The binder covers a patch of short strands and loops on the sulfur carrier subunit of molybdopterin synthase from Thripinae. It is a highly charged surface, with aspartates toward one side and arginines toward the other.

The target sequence: MPDAVELPPPQQQQQEEGGRLVAEAGEGAGAGAVSLRVLLFAGARELAGTAEGVLTGVPARTDAAHLLGRVTEAFSLGAMAGSFILALNHDYVMPGDRVRVRDGDELAVIPPLSGG

The starting nanobody: QVQLQESGGGLVQAGGSLRLSCAASGRTSSIRTIGWFRQAPGKEREFVATIRWRGGKTYYTDSVKGRFTISRDNAKNTVYLQMNSLKPDDTAVYYCAAADVIVTGVFLEEDFDYWGQGTQVTVSS

Structure prediction before any mutation:
């Protein structure tokens, strides 16, 4: 129900039914909501106070900007908002990208490194 | 809104090659991921290869790596699957599929919104 901000508990993993094919179009929002495993690196980890967490209630089709906003809020990353790079399942995604996500997908929050 | 038309299937001897084509029409600017699935008799449809519509990053299922190459001709809105060193186990109906979102990690039938009608590939031993 509420998928909102939850400060990082120690590892919380739910086994969710995902990946079910619905042959027709129109697969909807709420019922298709998924949970992502969030990994936080470097300054994002320090700012969040944890190296990992879970983001719940994510629409199965969304965009990287939405994910960025949700992660920023859920893990209190406002001090570095807009400077993250996201990787979904080890692939970088840019803020203008629309993406498909499913339960258990991995979302890495990677702050920029100095150098260059 | 997107229509996909496969061609290039046929009968070929083991060790041979075929090139499949998938022509996209309609609202092709909405496509983000496009590729191929296949369905062998008595089996479920399985992922073969995809390519990102922009940037051209490719992904392959393990059983075809090194033998199949997916590519795209942006000017013609066409995606190709070059299949070399074909094996009888590659016998299947091959489907072109496209999505208006980026798909990563695992490529499942449900991730794709638009499908062609399929083209038969038969590899004789």
């Amino acid at each position: 129900m509420p998928d909102a901000v939850e400060l990082p508990p120690p590892q919380q993993q739910q086994q969710e039914e995902g990946g079910r094919l619905v042959a027709e179009a129109g697969e909807g929002a709420g019922a298709g909501a998924v949970s992502l495993r969030v990994l936080l690196f470097a300054g994002a980890r320090e700012l969040a106070g944890t190296a990992e967490g879970v983001l719940t209630g994510v629409p199965a089709r969304t965009d990287a900007a939405h994910l960025l906003g949700r992660v920023t809020e859920a893990f209190s990353l406002g001090a570095m908002a807009g400077s993250f790079i996201l990787a979904l399942n080890h692939d970088y995604v840019m803020p203008g990208d629309r993406v498909r996500v499913r339960d258990g997908d991995e979302l890495a929050v990677i702050p920029p490194l100095s150098g260059g | 809104q997107v229509q996909l038309q496969e061609s290039g299937g046929g009968l070929v001897q083991a060790g041979g090659s075929l090139r499949l084509s998938c022509a996209a029409s309609g609202r092709t600017s909405s496509i983000r991921t496009i590729g191929w699935f296949r369905q062998a008799p008595g089996k479920e449809r399985e992922f073969v290869a995809t390519i990102r519509w922009r940037g051209g990053k490719t992904y392959y299922t393990d059983s075809v790596k090194g033998r199949f190459t997916i590519s795209r001709d942006n000017a013609k809105n066409t995606v190709y699957l070059q299949m070399n060193s074909l094996k009888p186990d590659d016998t299947a109906v091959y489907y072109c599929a496209a999505a208006d979102v980026i798909v990563t990690g695992v490529f499942l039938e449900e991730d794709f919104d638009y499908w062609g009608q399929g083209t038969q590939v038969t590899v004789s031993s």

Positions are counted sequentially along each chain, without antibody numbering. Every structure and every shift in binding described here comes from computation, and none from experiment.

At the outset, the binder's CDR2 gathers around target D91. Its CDR3 pairs backbone to backbone with the strand running from R98 to R100, and reaches target R61 and R102 as well.

## Position 111

What happens when we change D to E at position 111? This CDR3 aspartate forms salt bridges with target R100 and R102, and a backbone hydrogen bond with R61.

The mutation is predicted to impair binding, so the starting design remains the current lead. Glutamate keeps the salt bridges and rests against R100, but the bond to R61 disappears and the pose shifts. The longer side chain probably cannot reach the same arginines without displacing the binder.

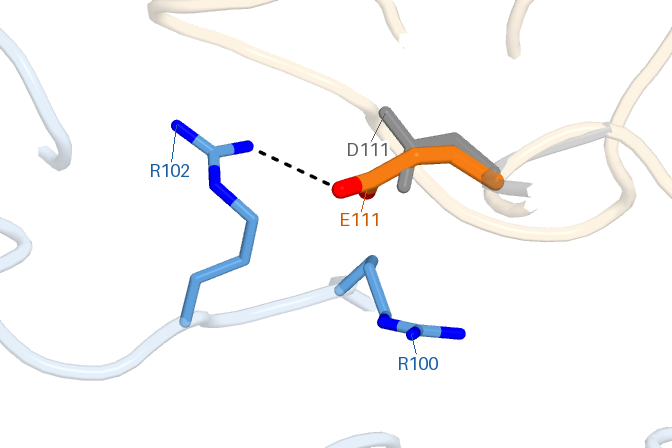
D to E at position 111 near target R100 and R102, with the old binder laid onto the new pose, the old side chain gray, the new one orange and target residues blue. Each close-up shows one of several predicted models, with close polar atoms joined by dashes; the description keeps to bonds found in a majority of the models.

## Position 104

Can we trade a hydroxyl for a methyl, with T to V at position 104? The CDR3 threonine lies against target N89 and D91.

Predicted affinity is lower, and threonine stays. Valine still meets N89 but loses D91. Since the two side chains are similar in shape, the likely lesson is that these polar neighbors prefer a polar partner.

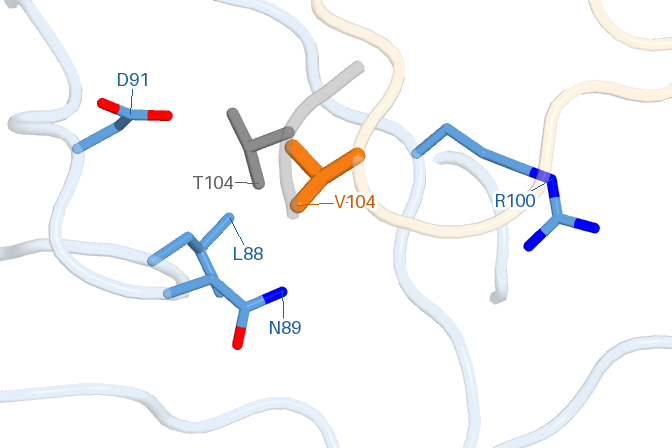
T to V at position 104, with target L88, N89, D91 and R100.

## Positions 32 and 57

How about R to Y at position 32, together with K to R at position 57? R32, in CDR1, has no stable contact with the target, while K57, in CDR2, leans on target D91 and forms a salt bridge with it.

The pair is predicted to improve binding, and this variant becomes the current lead. Y32 hydrogen-bonds to the backbone of target G96 and lies against D97 and R98. R57 preserves the salt bridge, and binder R54 gains one with D97. Bringing CDR1 into the interface is a plausible reason, though we cannot separate the two mutations.

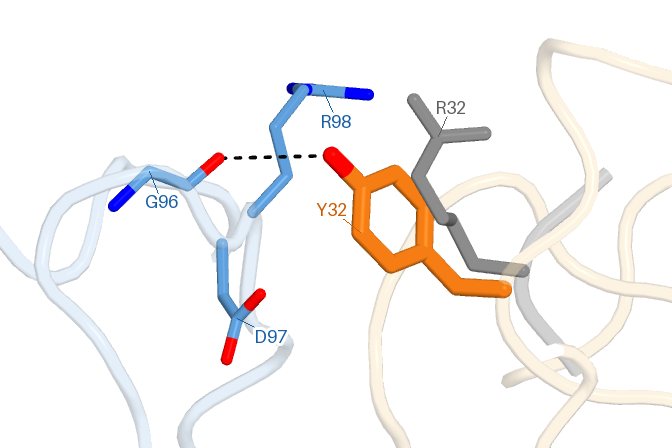
R to Y at position 32, with target G96, D97 and R98.

## Position 113

Does length matter if we change D to E at position 113? This CDR3 aspartate makes a salt bridge with target R61.

Predicted affinity is essentially unchanged, and the current lead keeps its aspartate. E113 only grazes R61, and binder R54 loses its bridge to D97. Meanwhile, binder E110 gains a backbone hydrogen bond with R61, and R57 settles against D91. These gains and losses may cancel out.

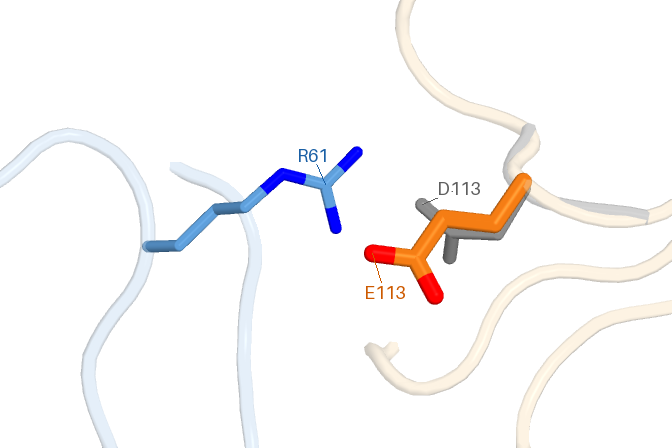
D to E at position 113 beside target R61, with the old binder laid onto the new pose.

## Position 108

What if we offer an arginine an opposite charge, with L to D at position 108? The CDR3 leucine rests against target R102.

This variant is predicted to diminish binding and is set aside. D108 does form a salt bridge with R102, but binder E110 loses its own with R100. Perhaps one more acid merely competes with those nearby, while giving up a useful nonpolar contact.

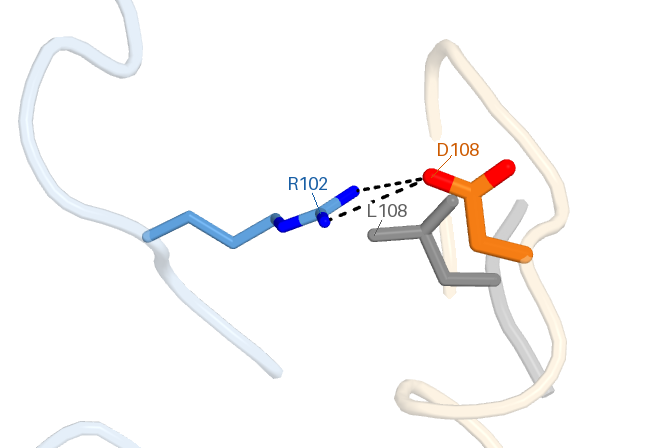
L to D at position 108, with target R102.

## Position 100

What do you expect from D to E at position 100? In the current lead, this CDR3 aspartate forms salt bridges with target R61 and R98, plus a backbone hydrogen bond with R98.

Predicted affinity is higher, and the glutamate is carried forward. Yet E100 only brushes R98, and binder R54 loses its salt bridge with D97. The contacts do not explain this result.

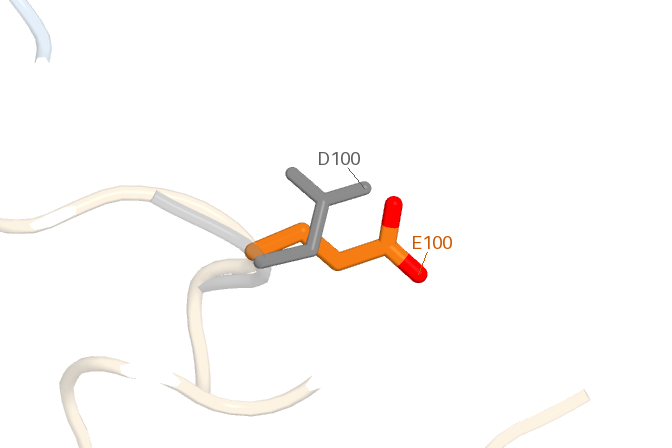
D to E at position 100, with the old binder laid onto the new pose and no target residue close enough to draw.

## Position 52

Suppose we make R to S at position 52: how does the interface respond? This CDR2 arginine has a salt bridge with target D91 and a hydrogen bond to the backbone of Y92.

The mutation is predicted to impair binding severely, so arginine stays. Serine makes no lasting contact. Elsewhere, binder R54 picks up M94 and D97 and V106 gains a backbone bond with R102, while T104 loses L88 and E110 loses its bridge to R102. Serine presumably lacks both the reach and the charge that this acidic loop calls for.

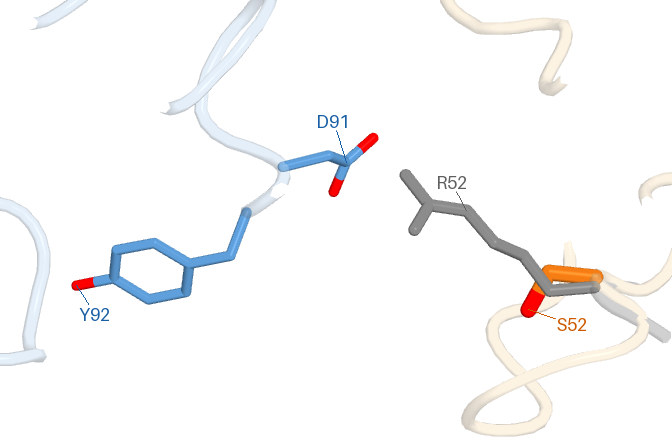
R to S at position 52, with target D91 and Y92.

## Positions 102 and 105

Can CDR3 take I to A at position 102 along with G to F at position 105? I102 sits against target D97 and V99, and its backbone hydrogen-bonds to those of R98 and R100. G105 makes only glancing contact with N89.

Predicted affinity is far lower, and neither mutation is kept. The model finds no reliable pose, so we have no new contacts to read. Alanine may leave a gap beside the strand, or phenylalanine may crowd a loop that needs glycine's flexibility.

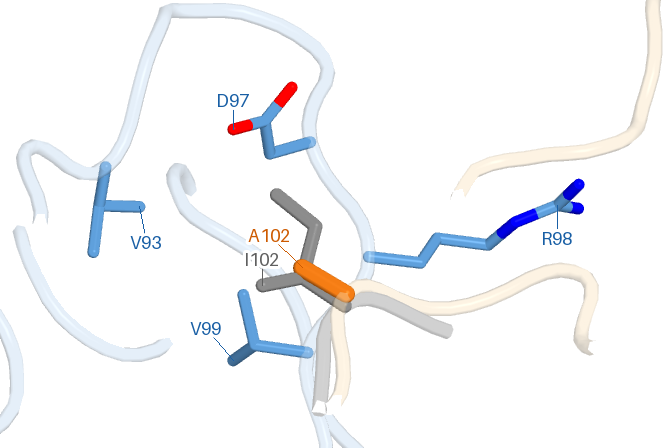
I to A at position 102, with target V93, D97, R98 and V99.

## Positions 55, 103 and 108

What follows from G to T at position 55, V to I at position 103 and L to P at position 108? Neither G55, in CDR2, nor V103, in CDR3, touches the target consistently, while L108 lies against R102.

Together they are predicted to boost binding, and all three enter the current lead. The new residues do little directly: T55 stays clear of the target, I103 skims R100 and P108 skims R102. Around them, binder R52 settles against D91, R54 regains D97 and R57 bonds to the backbone of H90, although T104 loses L88 and E110 loses its bridge to R102. The benefit may come from loop shape, but no single mutation can claim it.

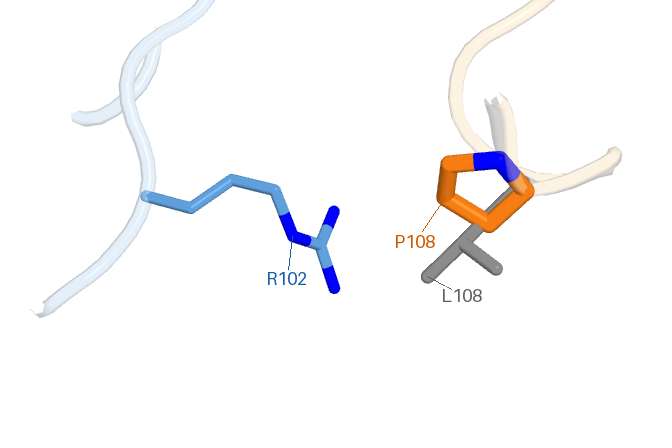
L to P at position 108, with target R102.

## Positions 106 and 111

Where do we land with V to I at position 106 and D to N at position 111? V106, in CDR3, scarcely reaches target R102. D111 lies against R100, bridges to R100 and R102, and has its backbone bond with R61.

The variant is predicted to diminish binding sharply and is dropped. I106 makes fuller contact with R102. N111 keeps the R61 bond and hydrogen-bonds to R100, but the salt bridges are gone. The lost charge is the likelier cause, though isoleucine may contribute.

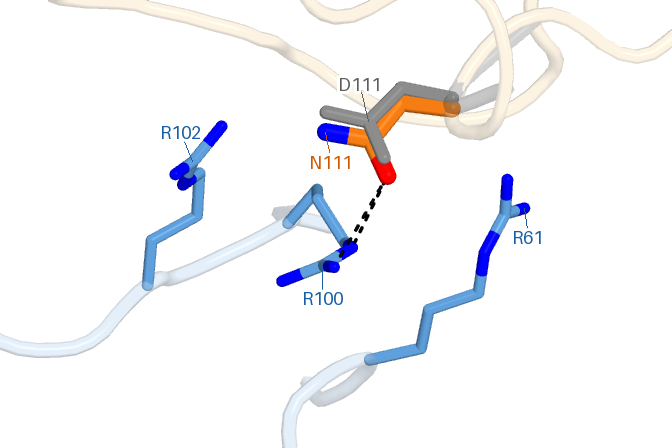
D to N at position 111, with target R61, R100 and R102.

## Positions 100 and 108

How do glutamines fare, with E to Q at position 100 and P to Q at position 108? The glutamate is in faint contact with target R98, as the proline is with R102.

Predicted affinity is lower, and the current lead stands. Q100 still only brushes R98, while Q108 hydrogen-bonds to R102, as does binder V106 through a backbone bond. However, Y32 loses its bond to G96, and R52 no longer lies against D91. Removing the charge or the proline's rigidity could be responsible. As with aspartate, a new polar bond from position 108 brings no net gain.

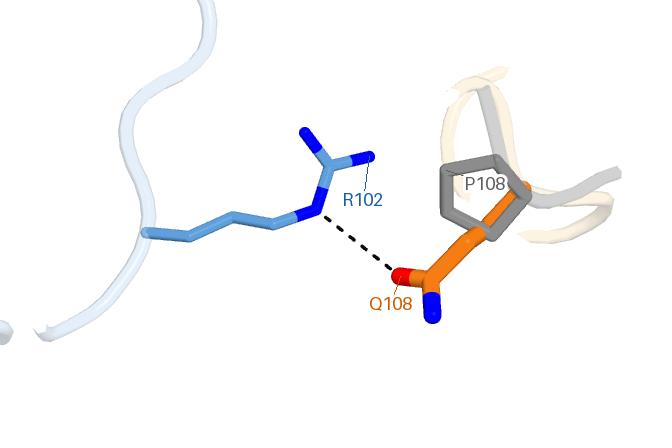
P to Q at position 108, with target R102.

## Positions 32 and 102

What about a little trimming, with Y to F at position 32 and I to V at position 102? Y32 bonds to the backbone of target G96 and touches D97 and R98. I102 contacts D97 and V99 while pairing with the strand.

This combination is predicted to improve binding and becomes the current lead. F32 lies against G96 and D97, and V102 retains isoleucine's contacts. Binder R54 gains a bond to the backbone of P95, T55 reaches M94 and V106 meets R102, while T104 eases away from N89. The smaller side chains may let the loops sit closer, though their separate effects are unknown.

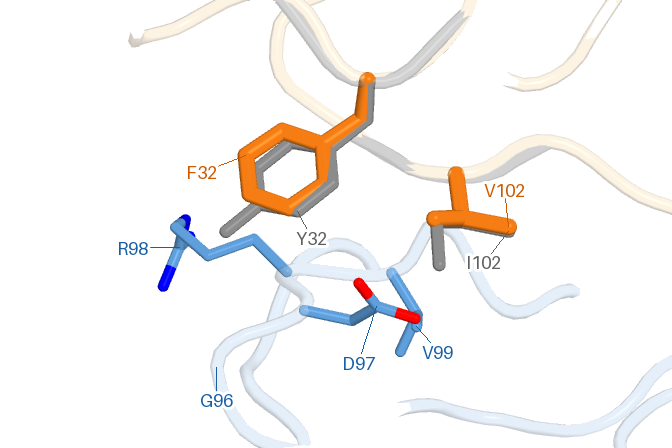
I to V at position 102 and Y to F at position 32, with target G96, D97, R98 and V99 and the old binder laid onto the new pose.

## Positions 32 and 52

What do tyrosines offer, with F to Y at position 32 and R to Y at position 52? F32 touches target G96 and D97. R52 now lies against D91, bridges to D91 and D97, and bonds to the backbone of Y92.

The pair is predicted to impair binding, so we keep neither. Y32 recovers its earlier contacts, and binder Y59 and T104 gain packing with D91 and L88, respectively. Y52 touches and hydrogen-bonds to D91 but cannot form salt bridges. That loss would fit the serine result, although position 32 may share the cost.

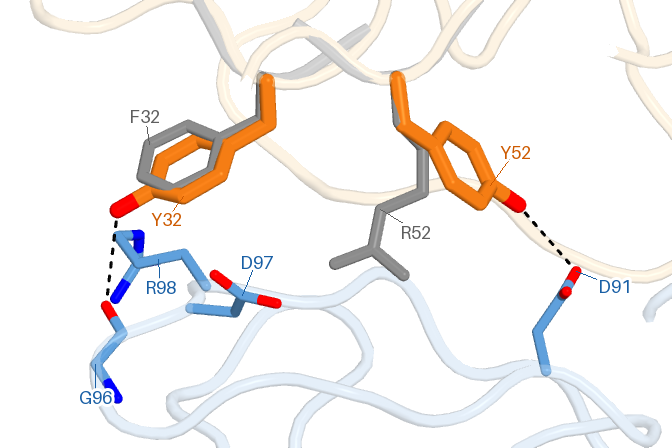
R to Y at position 52 and F to Y at position 32, with target D91, G96, D97 and R98 and the old binder laid onto the new pose.

## Position 101

How does added bulk play out, with V to W at position 101? This CDR3 valine nestles against target R61, R98, V99 and R100.

Predicted affinity stays about level, and valine is retained. Tryptophan touches the same residues. Binder E100 gains a salt bridge and a backbone bond with R98, but D111 and D113 lose their bonds with R61, and V106 loses its packing with R102. The ring seems to fit by rearranging its neighbors.

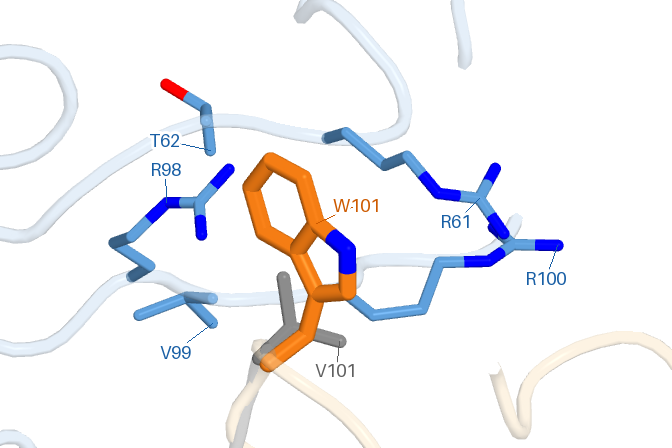
V to W at position 101, with target R61, T62, R98, V99 and R100.

## Positions 32 and 111

What comes of F to W at position 32 with D to W at position 111? F32 rests on target G96 and D97, while D111 engages R61, R100 and R102.

Predicted affinity is much lower, and the current lead is unchanged. No trustworthy pose emerges. Replacing the acid with a bulky ring probably disrupts the arginine cluster, but the larger ring at position 32 could also interfere.

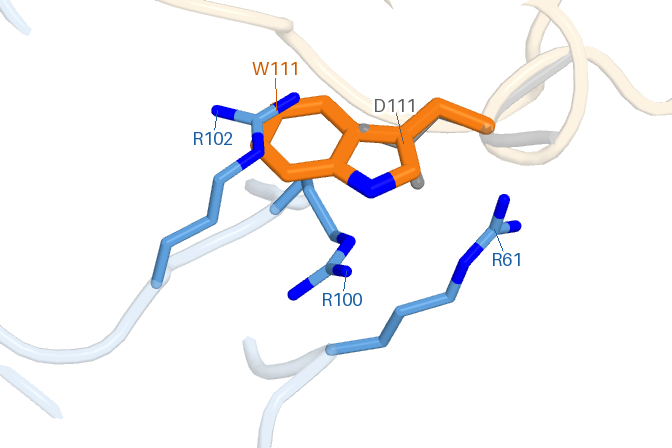
D to W at position 111, laid onto the earlier design's pose, with target R61, R100 and R102.

## What the target wants

The best design overall carries F32, T55, R57, E100, V102, I103 and P108. Its predicted affinity is far higher than at the start, and its interface is modelled with confidence.

The final sequence: QVQLQESGGGLVQAGGSLRLSCAASGRTSSIFTIGWFRQAPGKEREFVATIRWRTGRTYYTDSVKGRFTISRDNAKNTVYLQMNSLKPDDTAVYYCAAAEVVITGVFPEEDFDYWGQGTQVTVSS

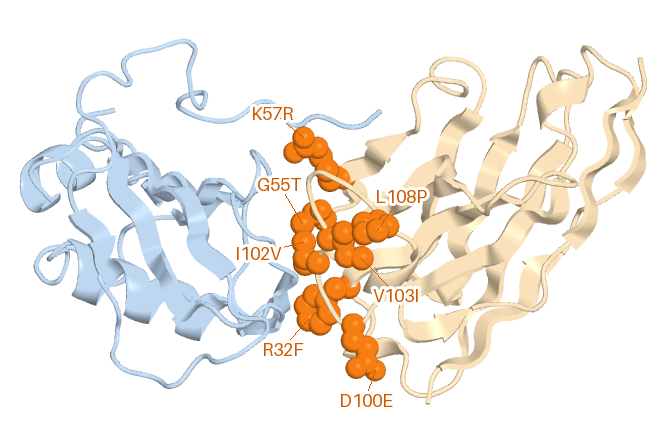
The final complex, with the target pale blue, the binder pale orange and the side chains that differ from the start as orange spheres.

The predictions favor matching charge at both sides of the patch. Target D91 and D97 want a basic CDR2, above all arginine at binder position 52, supported by R54, R57 and Y59. Target R100 and R102 want a short acid at binder position 111, since every variant replacing that aspartate has lower predicted affinity.

Between them, the predictions favor a branched nonpolar residue at binder position 102, whose backbone pairs with the target strand, and a polar threonine at 104. Phenylalanine at 32 and proline at 108 appear in favored combinations, while glutamate at 100 is preferred to aspartate for reasons the contacts leave open. Extra size at 101 or 113 is tolerated without predicted benefit.

They argue against removing the charge at 52, lengthening or neutralizing 111, putting aspartate at 108, and combining alanine at 102 with phenylalanine at 105. On this surface, judge a new bond by what it costs the rest of the interface.